Scientist: The target is an acyl-CoA N-acyltransferase from the fungal family Omphalotaceae, possibly just one domain of it.

Its sequence is: MFETDRLRLRAVREADFENLMVLFNHDRVEKMLTSGFVVPLGVKAEKELREMCSSRLLYVIIETKDNHEFVGFISLWDAQMKNRDARLGMALLPSFWGRGYATEVLRFIIDYAFRQLALHRVSLHVFGNNTAAIKVYNKVGFVQEGVQRKANWIDGKWQDVIWMAVLDEDWEASKQEGPNPKTVS

The starting nanobody is: QVQLQESGGGLVQAGGSLRLSCAASGRTDLILTMGWFRQAPGKEREFVAAIRWITGRTYDADSVKGRFAISRDNAKNTVYLQMNSLKPEDTAVYYCAASITLGDVSDPAYYDYWGQGTQVTVSS

This is the structural model for those sequences.
């Protein structure tokens, strides 16, 4: 079952595309996700979204278990099967920020990626001004691997693009963690 | 965290028009949906219209379809309800509502914030 303590991860349904379009058009969300122009997303973007949902390694809706409220999405994409590497993307509606939901989902998806998909690594990029996301990624075990200096222009400022990853060996080490945590070698 | 203030109610003759306004203040960055509901004396609160704040997609109750139109002004954080071809049965207190989550736009339970209401009276 694709569930956490408070959340359910489920397949995309037709009705979800309206909610996803609201999410991706949200000013506070679009600015933190896109390397492209911040623009109103319409019919062309919705068509592309439908293609992404059907073609990615994983594309699931995050909803609350109690009342089935739409929270956001999480995805594994750009899978490199020779190297067993995939990129992670996620976003939550701002009204659900600050509740530990991102941490909860990420821990589940990281475990799922290594346990069920046999991946070697999961990677992502995040913009330097998204300090909340960076803190969450560090907390769940992502390690910074590099910086594309001043690579994204948002709100009149150049933002660094920070690359982070977690490895299967990091995941193996974390499964033995208790009162004496171990470092990944 | 969101405050809503309706205006534009009043007395109007049947067949007339009226435009209601609802100004939002506070954490308006969290608003996903704005809606209008109405309640006549002795009746349940009824969905009238809603708009998705970000996409502009609109929803109308069957009872007002073709006569009422919801719209928004981004710069003023304001939603409007244009009411045309008014009938005596449109007489009610009209409430503005806002939601910071996504749910059934016609269900009052999914709206987190409510205005105090404005009276619309349609005389025959």
């Amino acid at each position: 079952m694709f569930e956490t303590d408070r959340l359910r991860l489920r397949a995309v349904r037709e009705a979800d595309f309206e909610n996803l379009m609201v999410l991706f058009n949200h000013d506070r969300v679009e600015k933190m996700l896109t390397s492209g122009f911040v623009v109103p997303l319409g019919v062309k973007a919705e068509k592309e979204l439908r293609e992404m949902c059907s073609s990615r390694l994983l594309y699931v809706i995050i909803e609350t278990k109690d009342n089935h409220e739409f929270v956001g999405f999480i995805s594994l994409w750009d899978a490199q099967m020779k190297n067993r590497d995939a990129r992670l993307g996620m976003a939550l509606l701002p009204s659900f920020w600050g509740r530990g939901y991102a941490t909860e989902v990420l821990r589940f998806i990281i475990d799922y990626a290594f346990r069920q998909l046999a991946l070697h690594r999961v990677s992502l990029h995040v913009f330097g001004n998204n300090t909340a996301a960076i803190k969450v990624y560090n907390k769940v075990g992502f390690v910074q691997e590099g910086v594309q200096r001043k690579a994204n222009w948002i709100d009149g400022k150049w933002q660094d693009v920070i690359w982070m990853a977690v490895l299967d060996e990091d995941w193996e080490a974390s499964k033995q963690e208790g009162p004496n945590p171990k470092t990944v070698s | 965290q969101v405050q809503l203030q309706e205006s534009g109610g009043g007395l109007v003759q049947a067949g007339g028009s009226l435009r209601l306004s609802c100004a939002a203040s506070g954490r308006t960055d969290l608003i996903l949906t704005m809606g209008w509901f109405r309640q006549a004396p002795g009746k349940e609160r009824e969905f009238v219209a809603a708009i998705r704040w970000i996409t502009g997609r609109t929803y109308d109750a069957d009872s007002v379809k073709g006569r009422f139109a919801i719209s928004r002004d981004n710069a003023k954080n304001t939603v409007y309800l244009q009411m045309n071809s008014l009938k005596p049965e449109d007489t009610a207190v009209y409430y503005c509502a806002a939601s910071i989550t996504l749910g059934d736009v016609s269900d009052p339970a999914y709206y987190d914030y409510w205005g105090q209401g404005t009276q619309v009276t349609v005389s025959s």

Where is the site?

Colleague: Numbering sequentially along each chain, it takes in the target's helical residues E18, N19, M21, V22, N25, D27, R28 and P94 to F96, plus loop residues H26, E69, F70 and L93. All structures and binding effects here are computed, not measured.

Scientist: How does the nanobody meet it?

Colleague: In CDR1, D29 pairs with target R28, while L30 and L32 rest on P94 and L93. In CDR2, R52, R57 and Y59 gather around target E18, I54 lies on N25 and H26, and T55 on V22. In CDR3, I100 meets target S95, T101 meets E69 and F96, and L102 nestles among N19, V22, F70 and L93.

Scientist: Taking that as our template, what do the binder mutations D29P and I54L do?

Colleague: Predicted binding is greatly reduced, and no reliable pose emerges. D29 makes a salt bridge to target R28 and a backbone hydrogen bond to H26. Proline removes the charge and constrains the backbone, though leucine could also fit N25 and H26 less well.

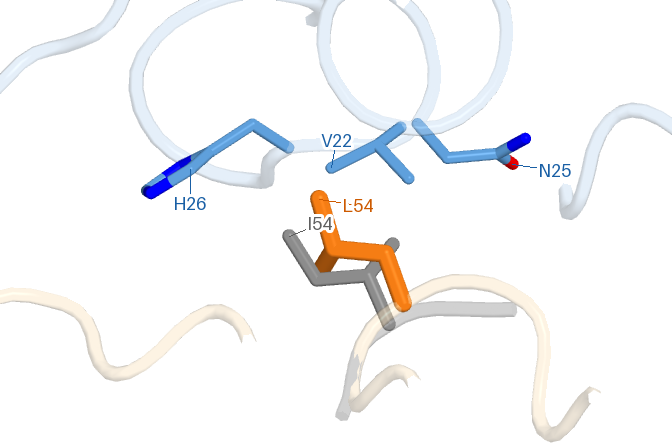
I54L overlaid on the template's pose near V22, N25 and H26, with the old side chain gray, the new one orange and target residues blue. These views use one predicted model apiece and draw its polar contacts as dashes; the text counts only contacts that most of the models share.

Scientist: What about L32Y, I54W and T55L?

Colleague: This mutant underperforms in silico and has no dependable pose. All three side chains grow, which might crowd target L93, N25, H26 or V22, but their effects can't be separated.

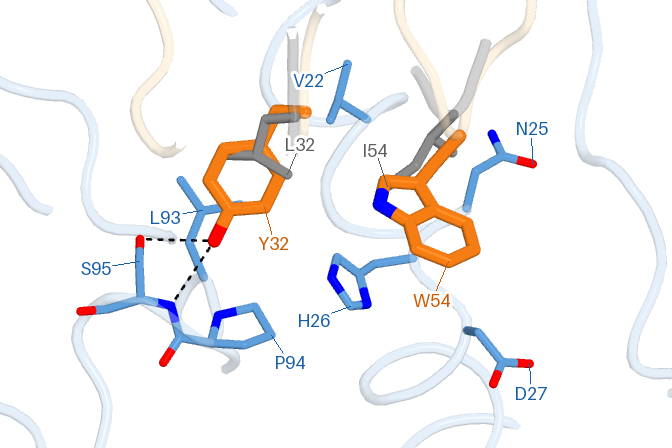
L32Y and I54W with target V22, N25 to D27 and L93 to S95.

Scientist: And R52K alone?

Colleague: Predicted binding is reduced. Arginine forms a salt bridge with target E18. Lysine keeps the charge but is shorter and offers fewer hydrogen bonds. Whether that matters is unclear, since the mutant's placement is uncertain.

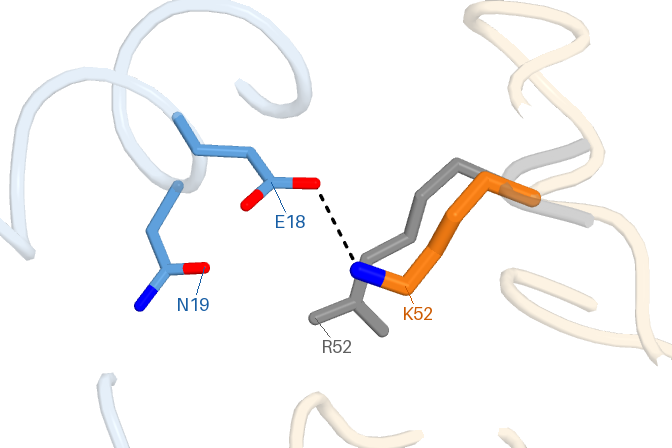
R52K beside target E18 and N19.

Scientist: How do L30Y, T55I and L102F fare together?

Colleague: They underperform badly in silico, without a credible pose. The original residues touch target P94, V22 and the patch between N19 and L93. A rigid ring may be too bulky where L102 sits, but any of the three could be responsible.

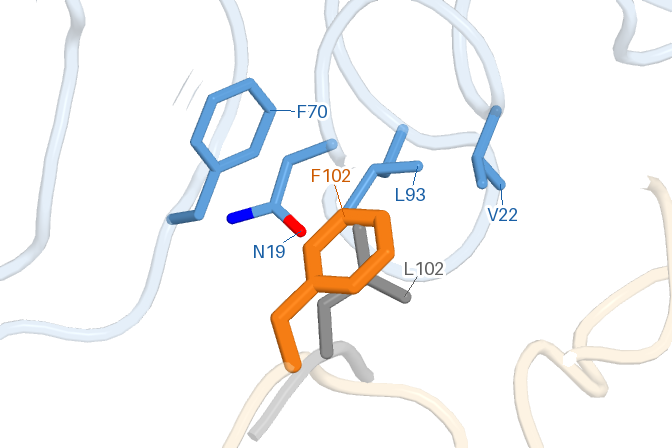
L102F among target N19, V22, F70 and L93.

Scientist: Suppose we combine D29Y and T55I.

Colleague: That outperforms the template in silico and replaces it. Y29 gives up the salt bridge and lies against target R28, keeping the backbone bond to H26. Where threonine reaches only V22, I55 covers E18, M21 and V22, plausibly burying more nonpolar surface. Binder R27 also stops crowding the like-charged R28, while R57 loses its contact with E18. The gain belongs to the pair.

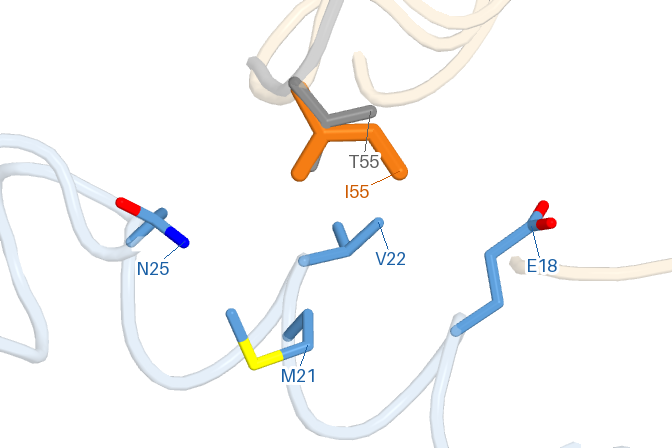
T55I with target E18, M21, V22 and N25.

Scientist: From there, what happens with Y29E, I55T and T101V?

Colleague: Predicted binding is reduced. E29 retains the contacts with target H26 and R28, but T55 retreats to V22 alone, even as R57 regains E18. V101 still touches E69 and F96 but lacks the hydroxyl that bonds to E69. Either loss could contribute.

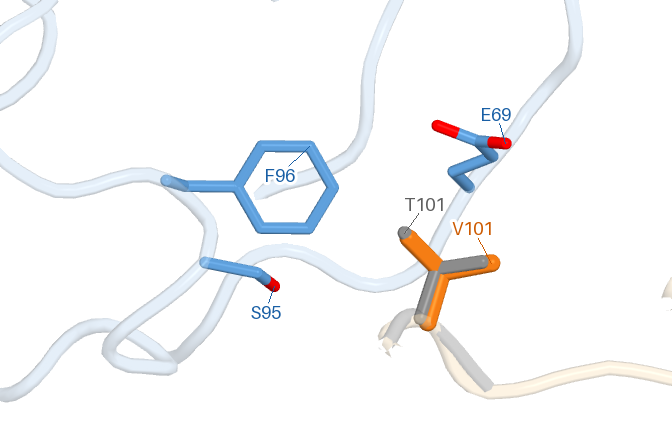
T101V near target E69, S95 and F96.

Scientist: What does L102R do?

Colleague: It sharply reduces predicted binding and leaves no trustworthy pose. Leucine sits against target N19, V22, F70 and L93, a mostly hydrophobic patch where burying a long, charged side chain is probably costly.

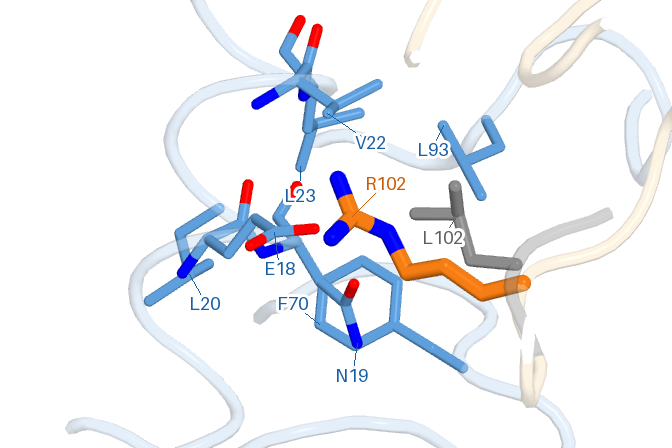
L102R overlaid on the template's pose near target N19, V22, F70 and L93.

Scientist: And L102Y with Y110M?

Colleague: The mutant underperforms by a wide margin in silico, and its position is unresolved. Binder Y110 has no lasting target contact, so suspicion falls on the bulky tyrosine at 102, although an indirect effect of methionine on the loop is possible.

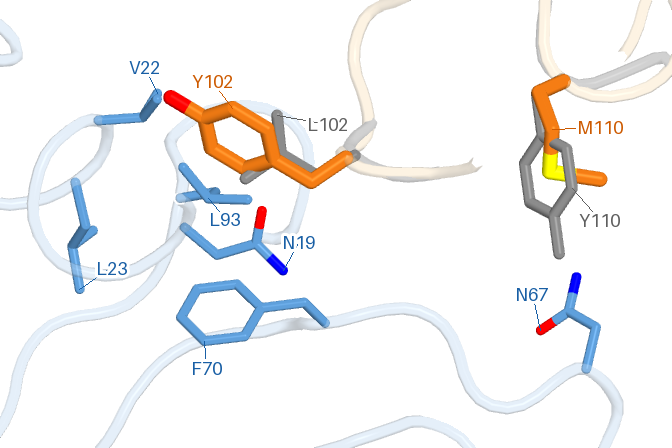
L102Y and Y110M overlaid on the template's pose, with target N19, V22, N67, F70 and L93.

Scientist: How about I55L and T101N?

Colleague: In silico, the pair underperforms. L55 touches target V22 and N25 but lets go of E18 and M21, suggesting that branching matters as well as hydrophobicity. N101 stays on E69 and F96, with its hydrogen bond going to S95 instead of E69. Neither change can be singled out.

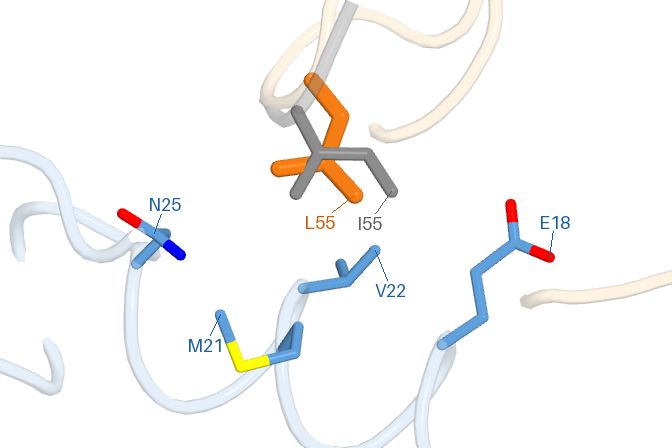
I55L against target E18, M21, V22 and N25.

Scientist: What if we make just Y29E and I55T?

Colleague: Predicted binding is reduced, so these two are unfavorable even with T101 intact. E29 only grazes target H26 and R28, despite its complementary charge, and T55 loses E18 and M21. Binder R57 returns to E18, but R27 again approaches the positive R28.

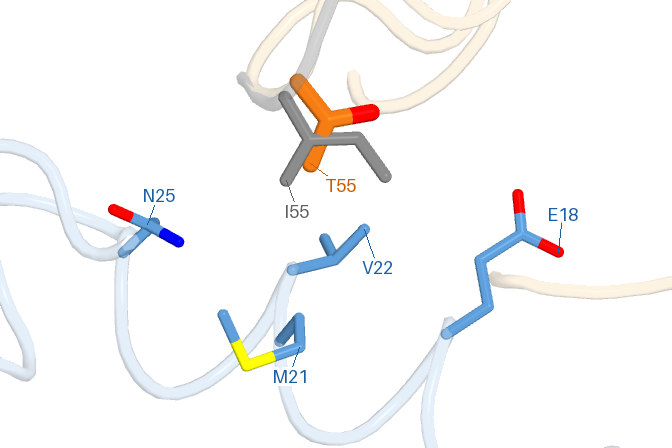
I55T with target E18, M21, V22 and N25.

Scientist: What comes of I54F?

Colleague: Predicted binding is improved, and this mutant becomes the template. Phenylalanine keeps isoleucine's contacts with target N25 and H26 and extends to D27. Its flat ring probably covers this stretch more fully. Nearby, binder R52 gains a contact with V22, and I55 one with N25.

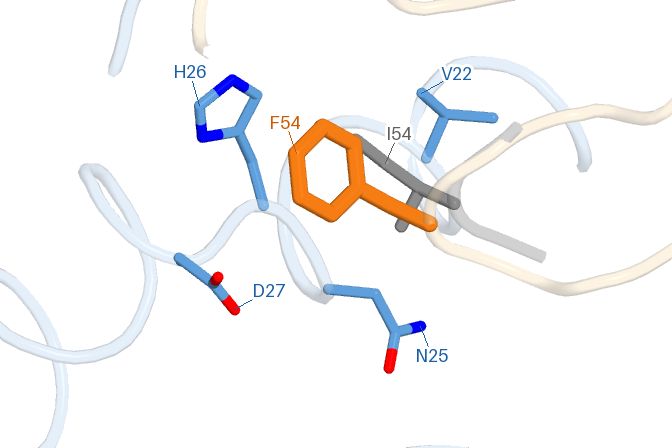
I54F alongside target V22, N25, H26 and D27.

Scientist: Now consider Y29W, L32S and Y59R.

Colleague: That combination heavily underperforms in silico, with no convincing pose. Tryptophan enlarges a residue lying on target R28 and P94, serine removes most of the side chain touching L93, and arginine replaces a hydrogen-bond partner of E18. Which matters most is unknown.

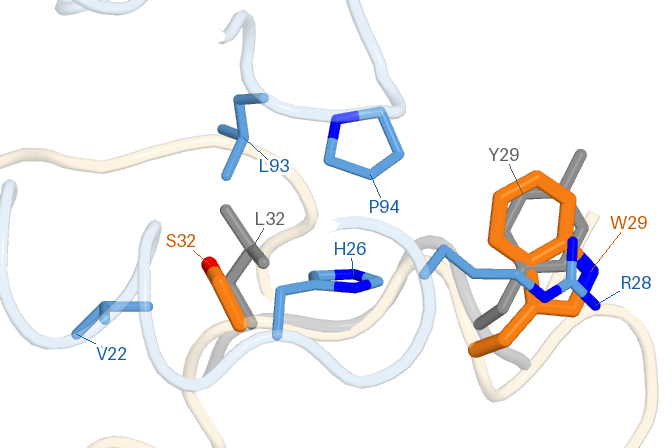
Y29W and L32S with target V22, H26, R28, L93 and P94.

Scientist: How does L102Q compare?

Colleague: Predicted binding is greatly reduced, and the nanobody can't be placed reliably. Glutamine is neutral and close to leucine in size, so the likely trouble is a polar amide against target V22, F70 and L93. Together with the other substitutions here, that points to a need for a compact hydrophobic residue.

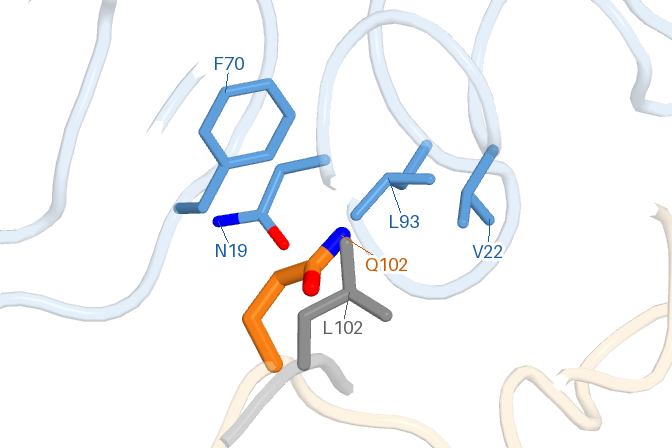
L102Q overlaid on the template's pose among target N19, V22, F70 and L93.

Scientist: What about Y29H, L30Q and L32Q?

Colleague: They underperform severely in silico and yield no settled pose. In the template, these CDR1 residues cover target R28 and L93 to S95. Making all three more polar may weaken that packing, though their individual shares are unclear.

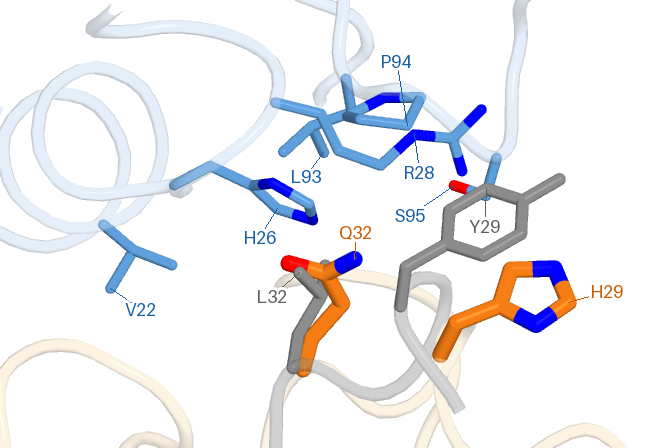
L32Q and Y29H near target H26, R28 and L93 to S95.

Scientist: And R52K, Y110R and D112H?

Colleague: This mutant outperforms in silico, so all three carry forward. K52 keeps the salt bridge to target E18 and packs against it, while losing V22. R110 adds a salt bridge to E69, where tyrosine has no regular contact. Position 112 makes no steady contact either way. The new bridge is a plausible explanation, but it isn't isolated. Since R52K alone underperforms in the starting design, lysine may simply be tolerated in this setting.

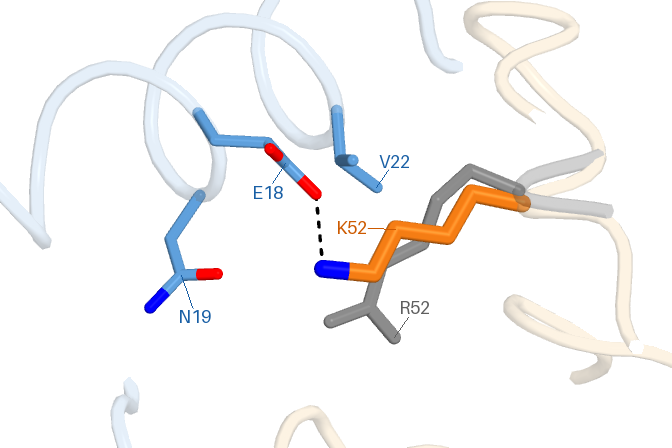
R52K near target E18, N19 and V22.

Scientist: What does I55V do to that template?

Colleague: Predicted binding is reduced. Valine, one carbon smaller, keeps target M21, V22 and N25 but no longer reaches E18. Isoleucine's extra reach appears to matter, so it stays.

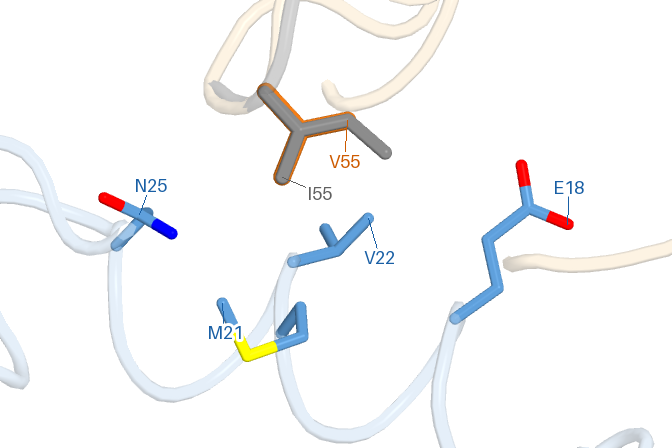
I55V beside target E18, M21, V22 and N25.

Scientist: Which design is best overall?

Colleague: The one with D29Y, R52K, I54F, T55I, Y110R and D112H. Its predicted binding is far better than the starting design's, and its interface is modelled with confidence.

Its sequence is: QVQLQESGGGLVQAGGSLRLSCAASGRTYLILTMGWFRQAPGKEREFVAAIKWFIGRTYDADSVKGRFAISRDNAKNTVYLQMNSLKPEDTAVYYCAASITLGDVSDPARYHYWGQGTQVTVSS

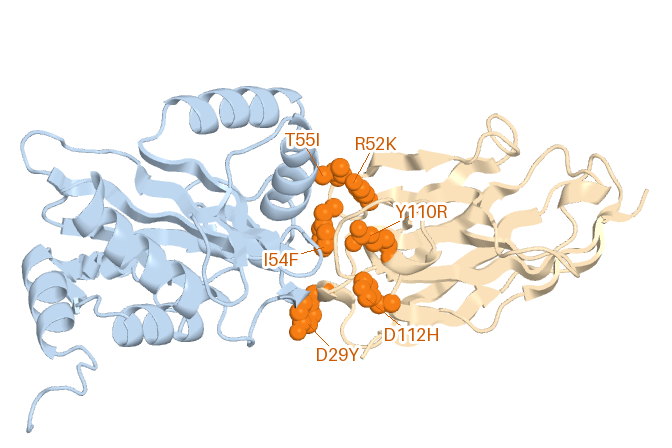
The final complex, with the target pale blue, the binder pale orange and side chains that differ from the start as orange spheres.

Scientist: So what does this target want from a binder?

Colleague: The predictions favor a close-fitting hydrophobic center: binder L102 against target N19, V22, F70 and L93, I55 spanning E18, M21, V22 and N25, and F54 over N25 to D27. They also favor keeping Y29 on target R28 and P94, with L30 and L32 covering L93 to S95, although these positions only change in combinations.

Around that center, the preferred design meets the target's acidic residues with positive or hydrogen-bonding side chains: K52, R57 and Y59 at E18, and R110 at E69. Binder I100 makes a backbone bond to S95, and T101 rests on E69 and F96.

The predictions argue most clearly against charged or polar residues at 102 and against trimming I55 to valine. Aromatic rings at 102, threonine or leucine at 55, and polar replacements for the CDR1 leucines also look unfavorable, on the weaker evidence of combined mutations.